# A helical minibinder on a winged helix-turn-helix domain

The starting design, a 79-residue minibinder, laid its second and third helices against a winged helix-turn-helix domain from a protein of an unclassified Nocardioides. Every structure and outcome here was computed, and none was measured.

Target sequence: MLEVQDIRIDPATRRAWKGGDEVVLSRKEFDLVHALISRAGDIVTRDELMRDVWHTTFWTSSKTIDVHLGWVRRKLGDDSRRPHLITTIRGQGLRFEKEAPATKV

Starting binder: SEERRREKLRMIAEAKEALENIEKYSEEQLKKRAEYFEKEMERMAKREGPNALLTLVFDLIHEFAQRAQRVVLRRRAEQ

The two are predicted to dock like this:
């Protein structure tokens, strides 16, 4: 069982929750969240995500990361008007934030 | 829409056929099919958000890419 902010996942059952509400994630969506949340606070590179989640290095572009990230953000309510859960670090990779970023007033 | 639903069903059928025949393809054919599937996946994702059929399309395409890589690596090791 892993929990960061209000996101909780159970790798044994492949279930996920946002707050108290269960969220249905596809296999790749779950694997993406799992890879990021298990290393919360650290940058996970795009190359690492392609290896760990998609298990392929030959002909699959990393664009699939962006597609699934968009879907994950929507399902977890992670957008620009709420505290960010997953930050894109341009040129490097993705980071699951341990705490919501402060928002200027 | 019904057109998008038919398109997803067609892609599912194409991916399943490719998986079924994966051992018959040359390395070049595997590459071309993986590239085709990648382009179709990107195009479909730009048009609509997540839904059950689209998720199935993407899951099958990713399975093809994984198995294609395993086929290539196995063949190279046998040479």
């Amino acid at each position: 069982m892993l929990e960061v902010q209000d996101i909780r996942i159970d790798p044994a059952t492949r279930r996920a929750w946002k707050g108290g509400d269960e969220v249905v994630l596809s296999r790749k969506e779950f694997d993406l969240v799992h890879a990021l949340i298990s290393r919360a606070g650290d940058i996970v590179t795009r190359d690492e995500l392609m290896r760990d989640v998609w298990h392929t290095t030959f002909w699959t572009s990393s664009k699939t990361i962006d597609v699934h990230l968009g879907w994950v953000r929507r399902k977890l309510g992670d957008d620009s008007r709420r505290p960010h859960l997953i930050t894109t670090i341009r040129g490097q990779g993705l980071r699951f934030e341990k705490e919501a970023p402060a928002t200027k007033v | 829409s019904e057109e998008r639903r038919r398109e997803k069903l067609r892609m599912i059928a194409e991916a399943k056929e490719a998986l079924e025949n994966i051992e018959k393809y040359s390395e070049e054919q595997l590459k071309k099919r993986a590239e085709y599937f990648e382009k179709e996946m990107e195009r479909m994702a730009k048009r609509e958000g997540p839904n059950a059929l689209l998720t199935l399309v993407f899951d099958l395409i990713h399975e093809f890419a994984q198995r294609a890589q395993r086929v290539v690596l196995r063949r190279r090791a046998e040479q």

At one end of the interface, the binder gripped the target's exposed loop at Phe58 and Trp59. At the other, its Pro50, Leu54 and own Phe58 gathered around the target's Trp71. Each round altered the parent, meaning the best design so far. Below, replaced residues belong to the binder and their partners to the target.

## The target's loop and its flanks

Round 1 put glutamine in place of Glu38, which lay against the target's Ser61 and hydrogen-bonded to it. The target was predicted to be engaged about as well as before, and the parent stayed. Glutamine kept that bond, added one to the Ser61 backbone and touched Thr60, suggesting that the charge was dispensable.

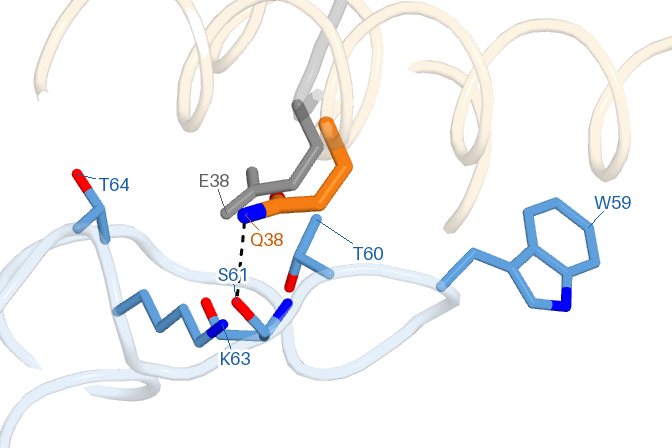
Glutamine (orange) in place of Glu38 (gray), near the target's Thr60, Ser61 and Lys63 (blue). Dashes in these pictures mark polar contacts in a single prediction; the text counts only contacts that most of the models share.

Round 2 tried asparagine in place of Gln69, which hydrogen-bonded to the target's Thr56 and the backbone of Thr57 and Phe58. Predicted binding went up, and this became the parent. Asparagine kept the backbone bonds and rested against Thr56 instead of bonding to it. The shorter amide may have fitted the loop more snugly.

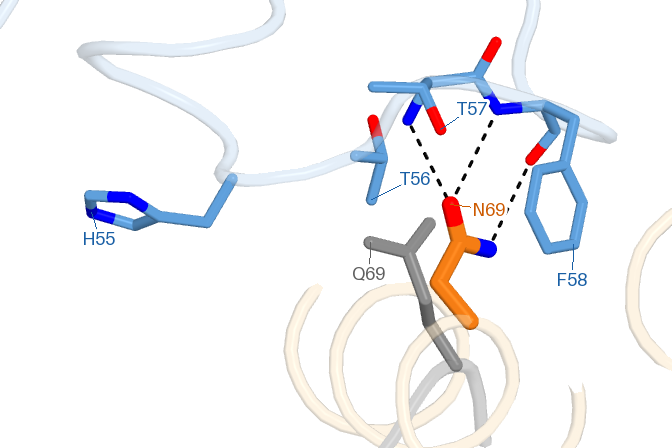
Asparagine in place of Gln69, beside the target's Thr56, Thr57 and Phe58.

Round 3 put leucine in place of Ala65, which only grazed the target's Thr56 and Thr60. The variant's modelled engagement faded, and it was dropped. Leucine reached Thr60, but the binder's Asn69 lost hold of Thr56 and Thr57, so the bulk may have disturbed the loop in this setting.

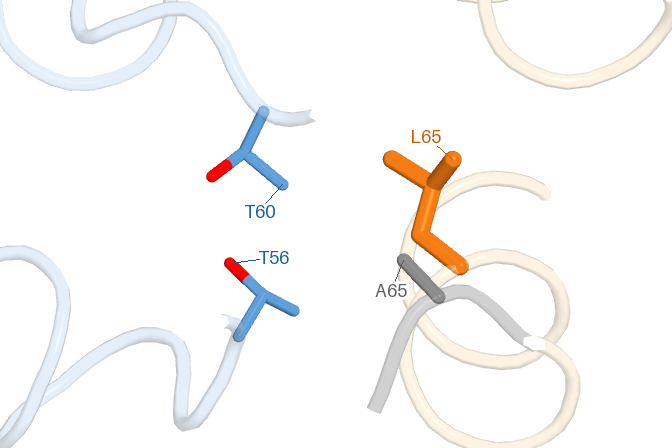
Leucine in place of Ala65, with the target's Thr56 and Thr60.

Round 4 tested glutamate in place of Gln66, which leaned on the target's His55. Predicted affinity declined from that of the parent, which was kept. Glutamate hardly reached Lys28, Trp54 or His55, while the binder's His62 and Asn69 each lost a hydrogen bond. The new charge apparently lacked a firm partner.

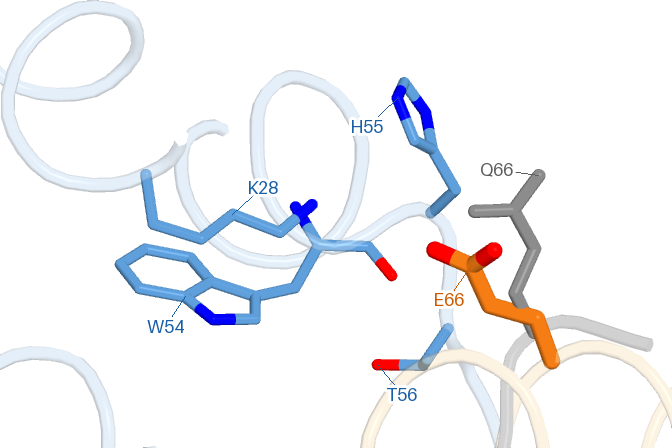
Glutamate in place of Gln66, near the target's Lys28, Trp54 and His55.

Round 5 put leucine in place of Glu38, which in this parent touched the target's Thr60 and Ser61 and bonded to the latter's backbone. The binder was expected to hold far less tightly, and the replacement was discarded. Leucine made no lasting contact, probably because a hydrocarbon side chain cannot supply the hydrogen bond.

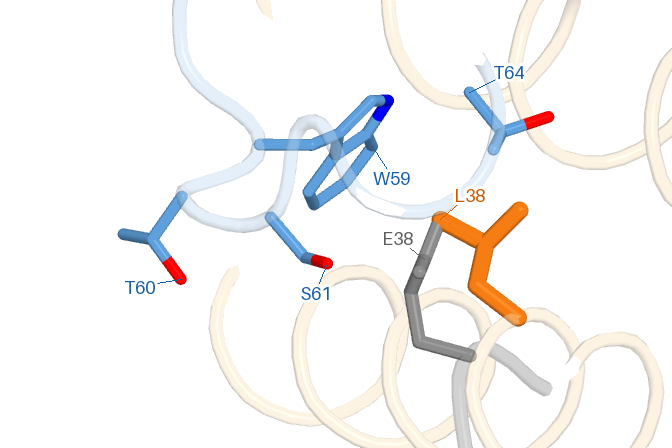
Leucine in place of Glu38, near the target's Thr60 and Ser61.

Round 6 combined serine in place of His62 with glutamate in place of Gln66. The histidine had hydrogen-bonded to the target's Trp54 and Thr64, and the glutamine had touched His55. With both replacements, the target was predicted to be engaged better, and the pair was carried forward. Serine kept the Trp54 bond and met Lys28, with which glutamate now formed a salt bridge. Since glutamate alone had fared worse, the smaller serine may have opened access to that lysine, though serine was never tested alone.

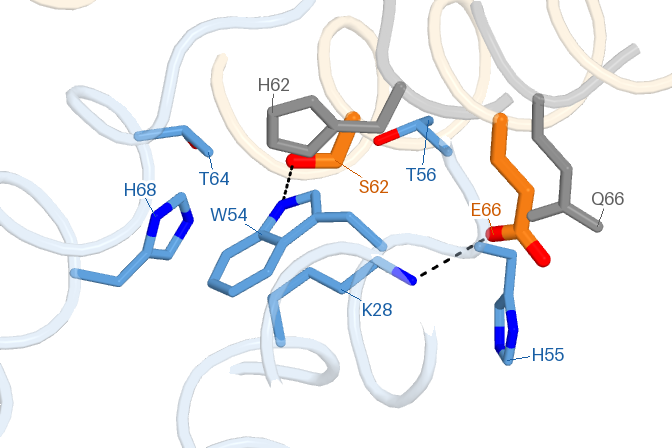
Serine in place of His62 and glutamate in place of Gln66, with the target's Lys28, Trp54 and His55.

## Around the target's Trp71 and Thr64

Round 7 put glutamine in place of Pro50, a loop residue nestled against the target's Trp71, Arg74 and Lys75. Computed binding went down, so proline stayed. Glutamine still touched Trp71 and hydrogen-bonded to Glu29 and Lys75, but left Arg74. Exposed hydrogen bonds compete with water and may not have repaid the loss of proline's rigid packing.

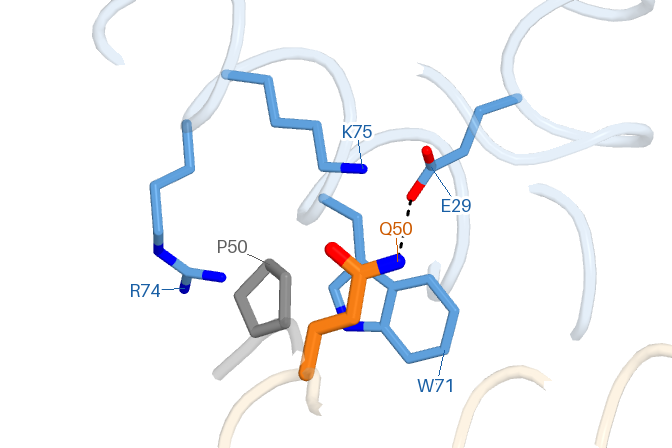
Glutamine in place of Pro50, among the target's Glu29, Trp71, Arg74 and Lys75.

Round 8 returned to leucine in place of Ala65, which now just brushed the target's Thr56. The variant's modelled engagement intensified, making it the parent. Leucine packed against Thr64, its backbone bonded to Trp59, and the binder's Asn69 gained a bond to Thr56. The reversal from round 3 plausibly arose because removing the binder's His62 had freed space by Thr64.

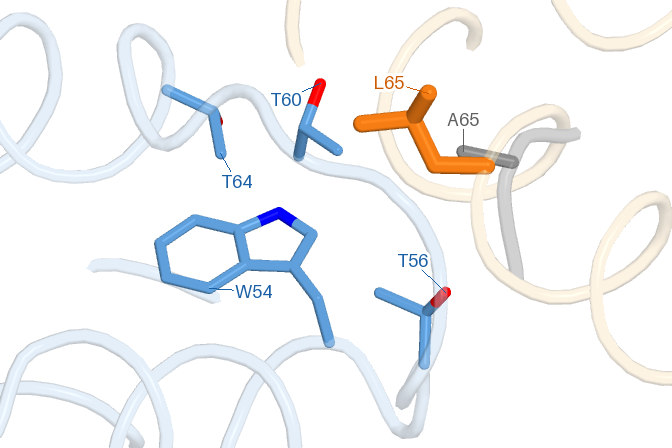
Leucine in place of Ala65, near the target's Trp54, Thr56 and Thr64.

Round 9 retried glutamine in place of Pro50, which still lay against the target's Trp71, Arg74 and Lys75. Predicted affinity fell far below the parent's, and proline again stayed. Glutamine made the same trade as in round 7, strengthening the inference that compact packing mattered more here than added hydrogen bonds.

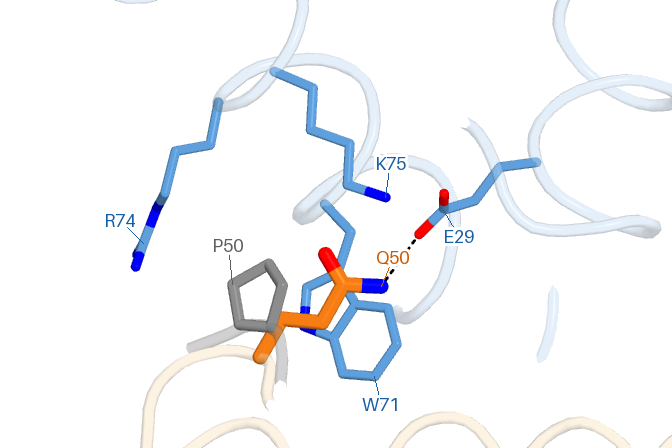
Glutamine in place of Pro50 on the Leu65 parent, with the target's Glu29, Trp71, Arg74 and Lys75.

Round 10 put leucine in place of the binder's Phe58, which packed against the target's Val67 and Trp71. The binder was expected to hold about as tightly, leaving the parent unchanged. Leucine covered both partners and also His68, so the patch seemed to need hydrophobic bulk without requiring a ring.

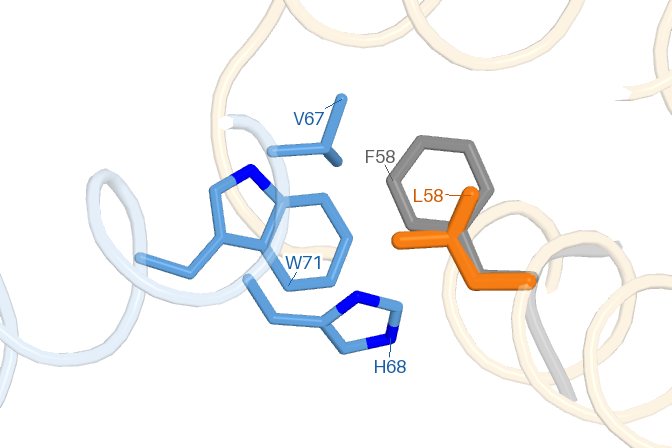
Leucine in place of the binder's Phe58, against the target's Val67, His68 and Trp71.

## Along the two binding helices

Round 11 tried tyrosine in place of Glu38, then hydrogen-bonded to the target's Ser61 and touching Lys63. The target was predicted to be engaged far worse, and tyrosine was dropped. It spread across Trp59, Thr60, Ser61 and Thr64 and bonded to the Trp59 backbone, but gave up the Ser61 bond, and the binder's Leu65 lost Thr64. Both replacements that fared poorly here lacked a bond to Ser61, which may explain their cost.

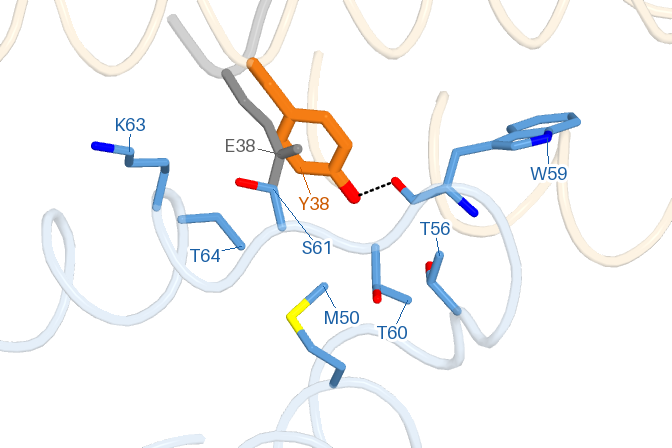
Tyrosine in place of Glu38, among the target's Trp59, Thr60, Ser61 and Thr64.

Round 12 put glutamate in place of Ala45, which touched the target's Val67. Computed binding went down, and alanine was retained. Glutamate reached the same valine without gaining a salt bridge, probably leaving its charge poorly compensated beside a nonpolar surface.

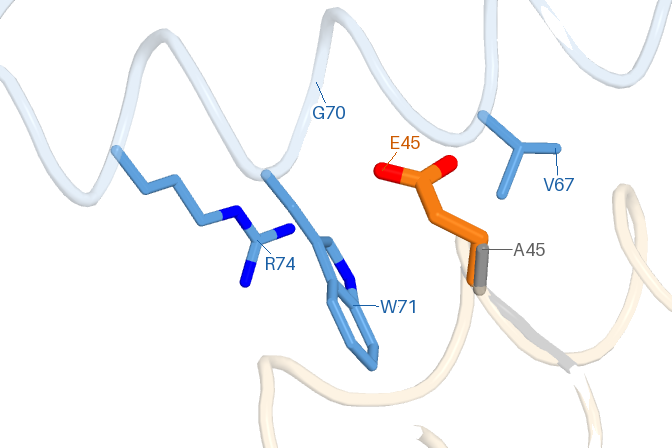
Glutamate in place of Ala45, near the target's Val67 and Trp71.

Round 13 tested arginine in place of Glu66, which paired with the target's Lys28 and lay against Trp54. Modelled engagement remained roughly steady, so the parent stood. Arginine exchanged both contacts for one with His55. That the charge could be reversed suggests the salt bridge was not essential, and cautions against crediting it for round 6.

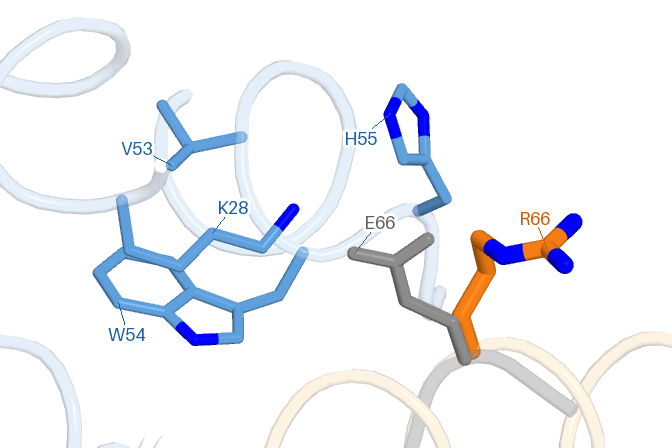
Arginine in place of Glu66, near the target's Lys28, Trp54 and His55.

Round 14 put glycine in place of Ala68, which rested on the target's Trp59. Predicted affinity improved on the parent's, and glycine was carried forward. It scarcely touched Trp59, but the binder's Leu30 now did, while its Glu27 and Lys31 reached the target's Phe58. Glycine usually destabilizes helices, yet removing the methyl group may have let these target rings settle against the second helix.

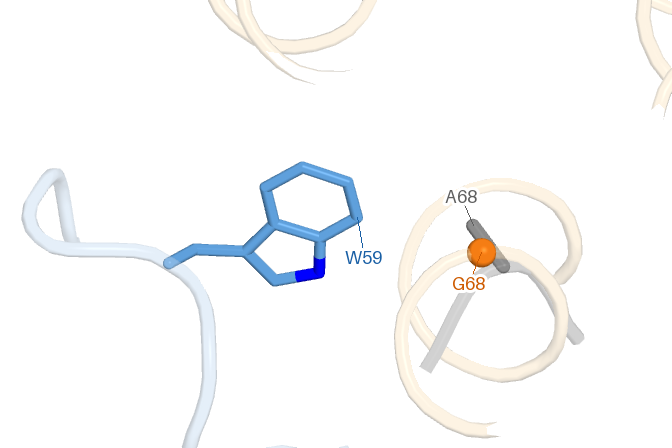
Glycine in place of Ala68, beside the target's Trp59.

## The binder's connecting loop and its neighbors

Round 15 put lysine in place of Leu54, which packed against the target's Trp71. The binder was expected to hold far less tightly, so leucine stayed. Lysine still touched the ring, and the contacts alone hardly explain so large a drop. Partly burying a charge may have been costly.

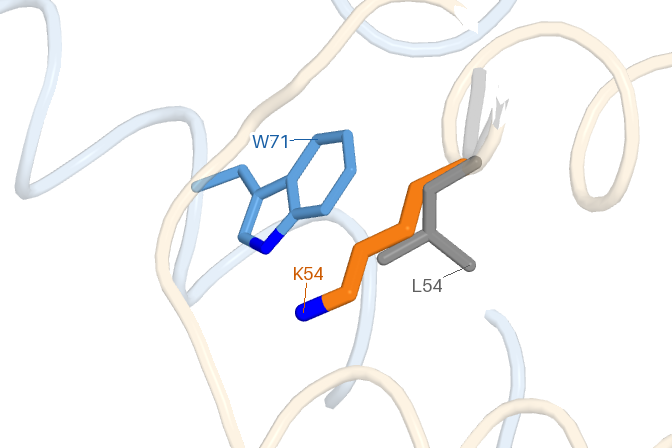
Lysine in place of Leu54, against the target's Trp71.

Round 16 tried valine in place of Asn51, which only skimmed the target's Trp71. The target was predicted to be engaged less well, and the parent was kept. Valine found no stable partner. The contacts offer little explanation, though branched valine may suit the loop's shape less than asparagine does.

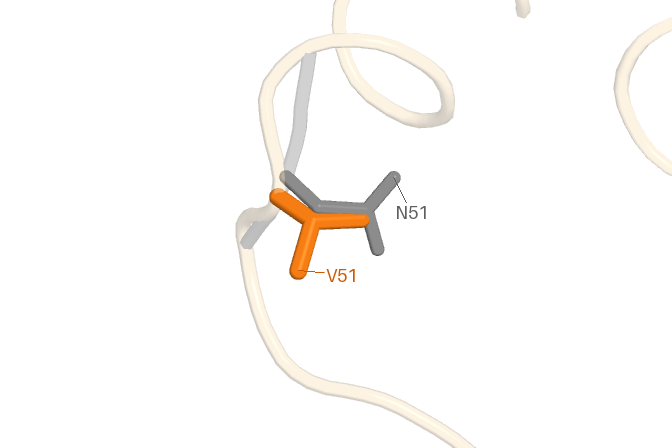
Valine in place of Asn51, with no target residue close enough to show.

Round 17 combined tyrosine in place of Glu42, which formed a salt bridge with the target's Lys63, and lysine in place of Pro50, which touched Trp71, Arg74 and Lys75. Computed binding went down sharply, and neither was kept. Tyrosine packed against Lys63 and Val67 without the charge pairing. Lysine kept Trp71 and paired with Glu29, but sat near the like-charged Lys75. The binder's Glu38 also lost contacts. The cost cannot be assigned to either replacement alone.

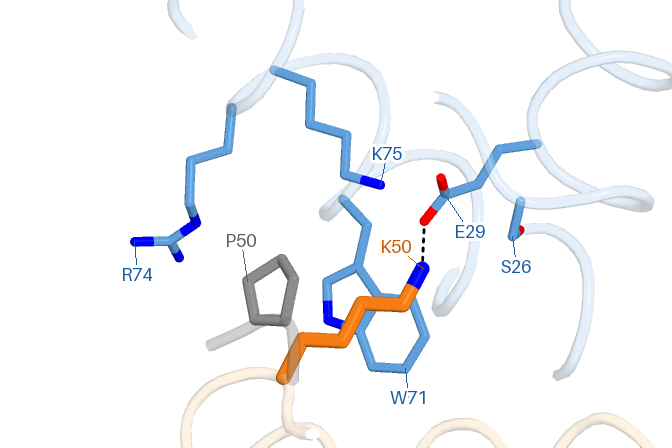
Lysine in place of Pro50, near the target's Glu29, Trp71, Arg74 and Lys75.

## What the target wants from a binder

The best design came from round 14 and carried Ser62, Leu65, Glu66, Gly68 and Asn69. It was predicted to bind far better than the start, with a confidently modelled interface.

Final binder: SEERRREKLRMIAEAKEALENIEKYSEEQLKKRAEYFEKEMERMAKREGPNALLTLVFDLISEFLERGNRVVLRRRAEQ

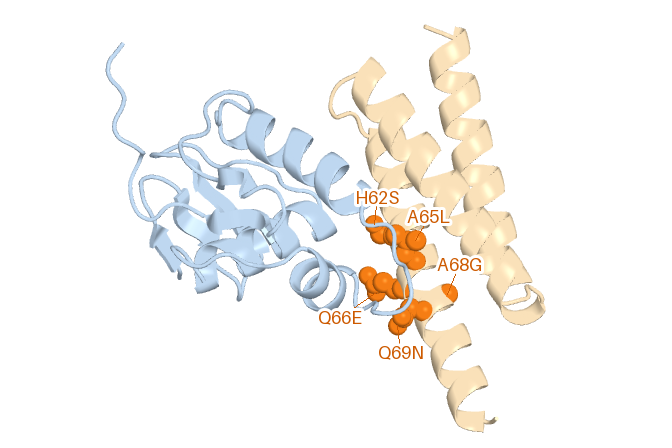
The final complex, with the target pale blue, the binder pale orange and side chains changed from the start as orange spheres.

The predictions favored nonpolar cover for the target's Val67 and Trp71: proline at binder position 50, leucine at 54, and phenylalanine or leucine at 58. Along the target's loop, they favored hydrogen bonding from glutamate or glutamine at binder position 38 and asparagine at 69, with glycine at 68 apparently leaving room for the target's Trp59. Leucine at 65 helped only once Ser62 and Glu66 were present, and position 66 then tolerated either charge.

They disfavored leucine or tyrosine at binder position 38, charges at 45 and 54 beside the hydrophobic patch, valine at 51, and trading Pro50 for a long polar side chain, even one that made new hydrogen bonds.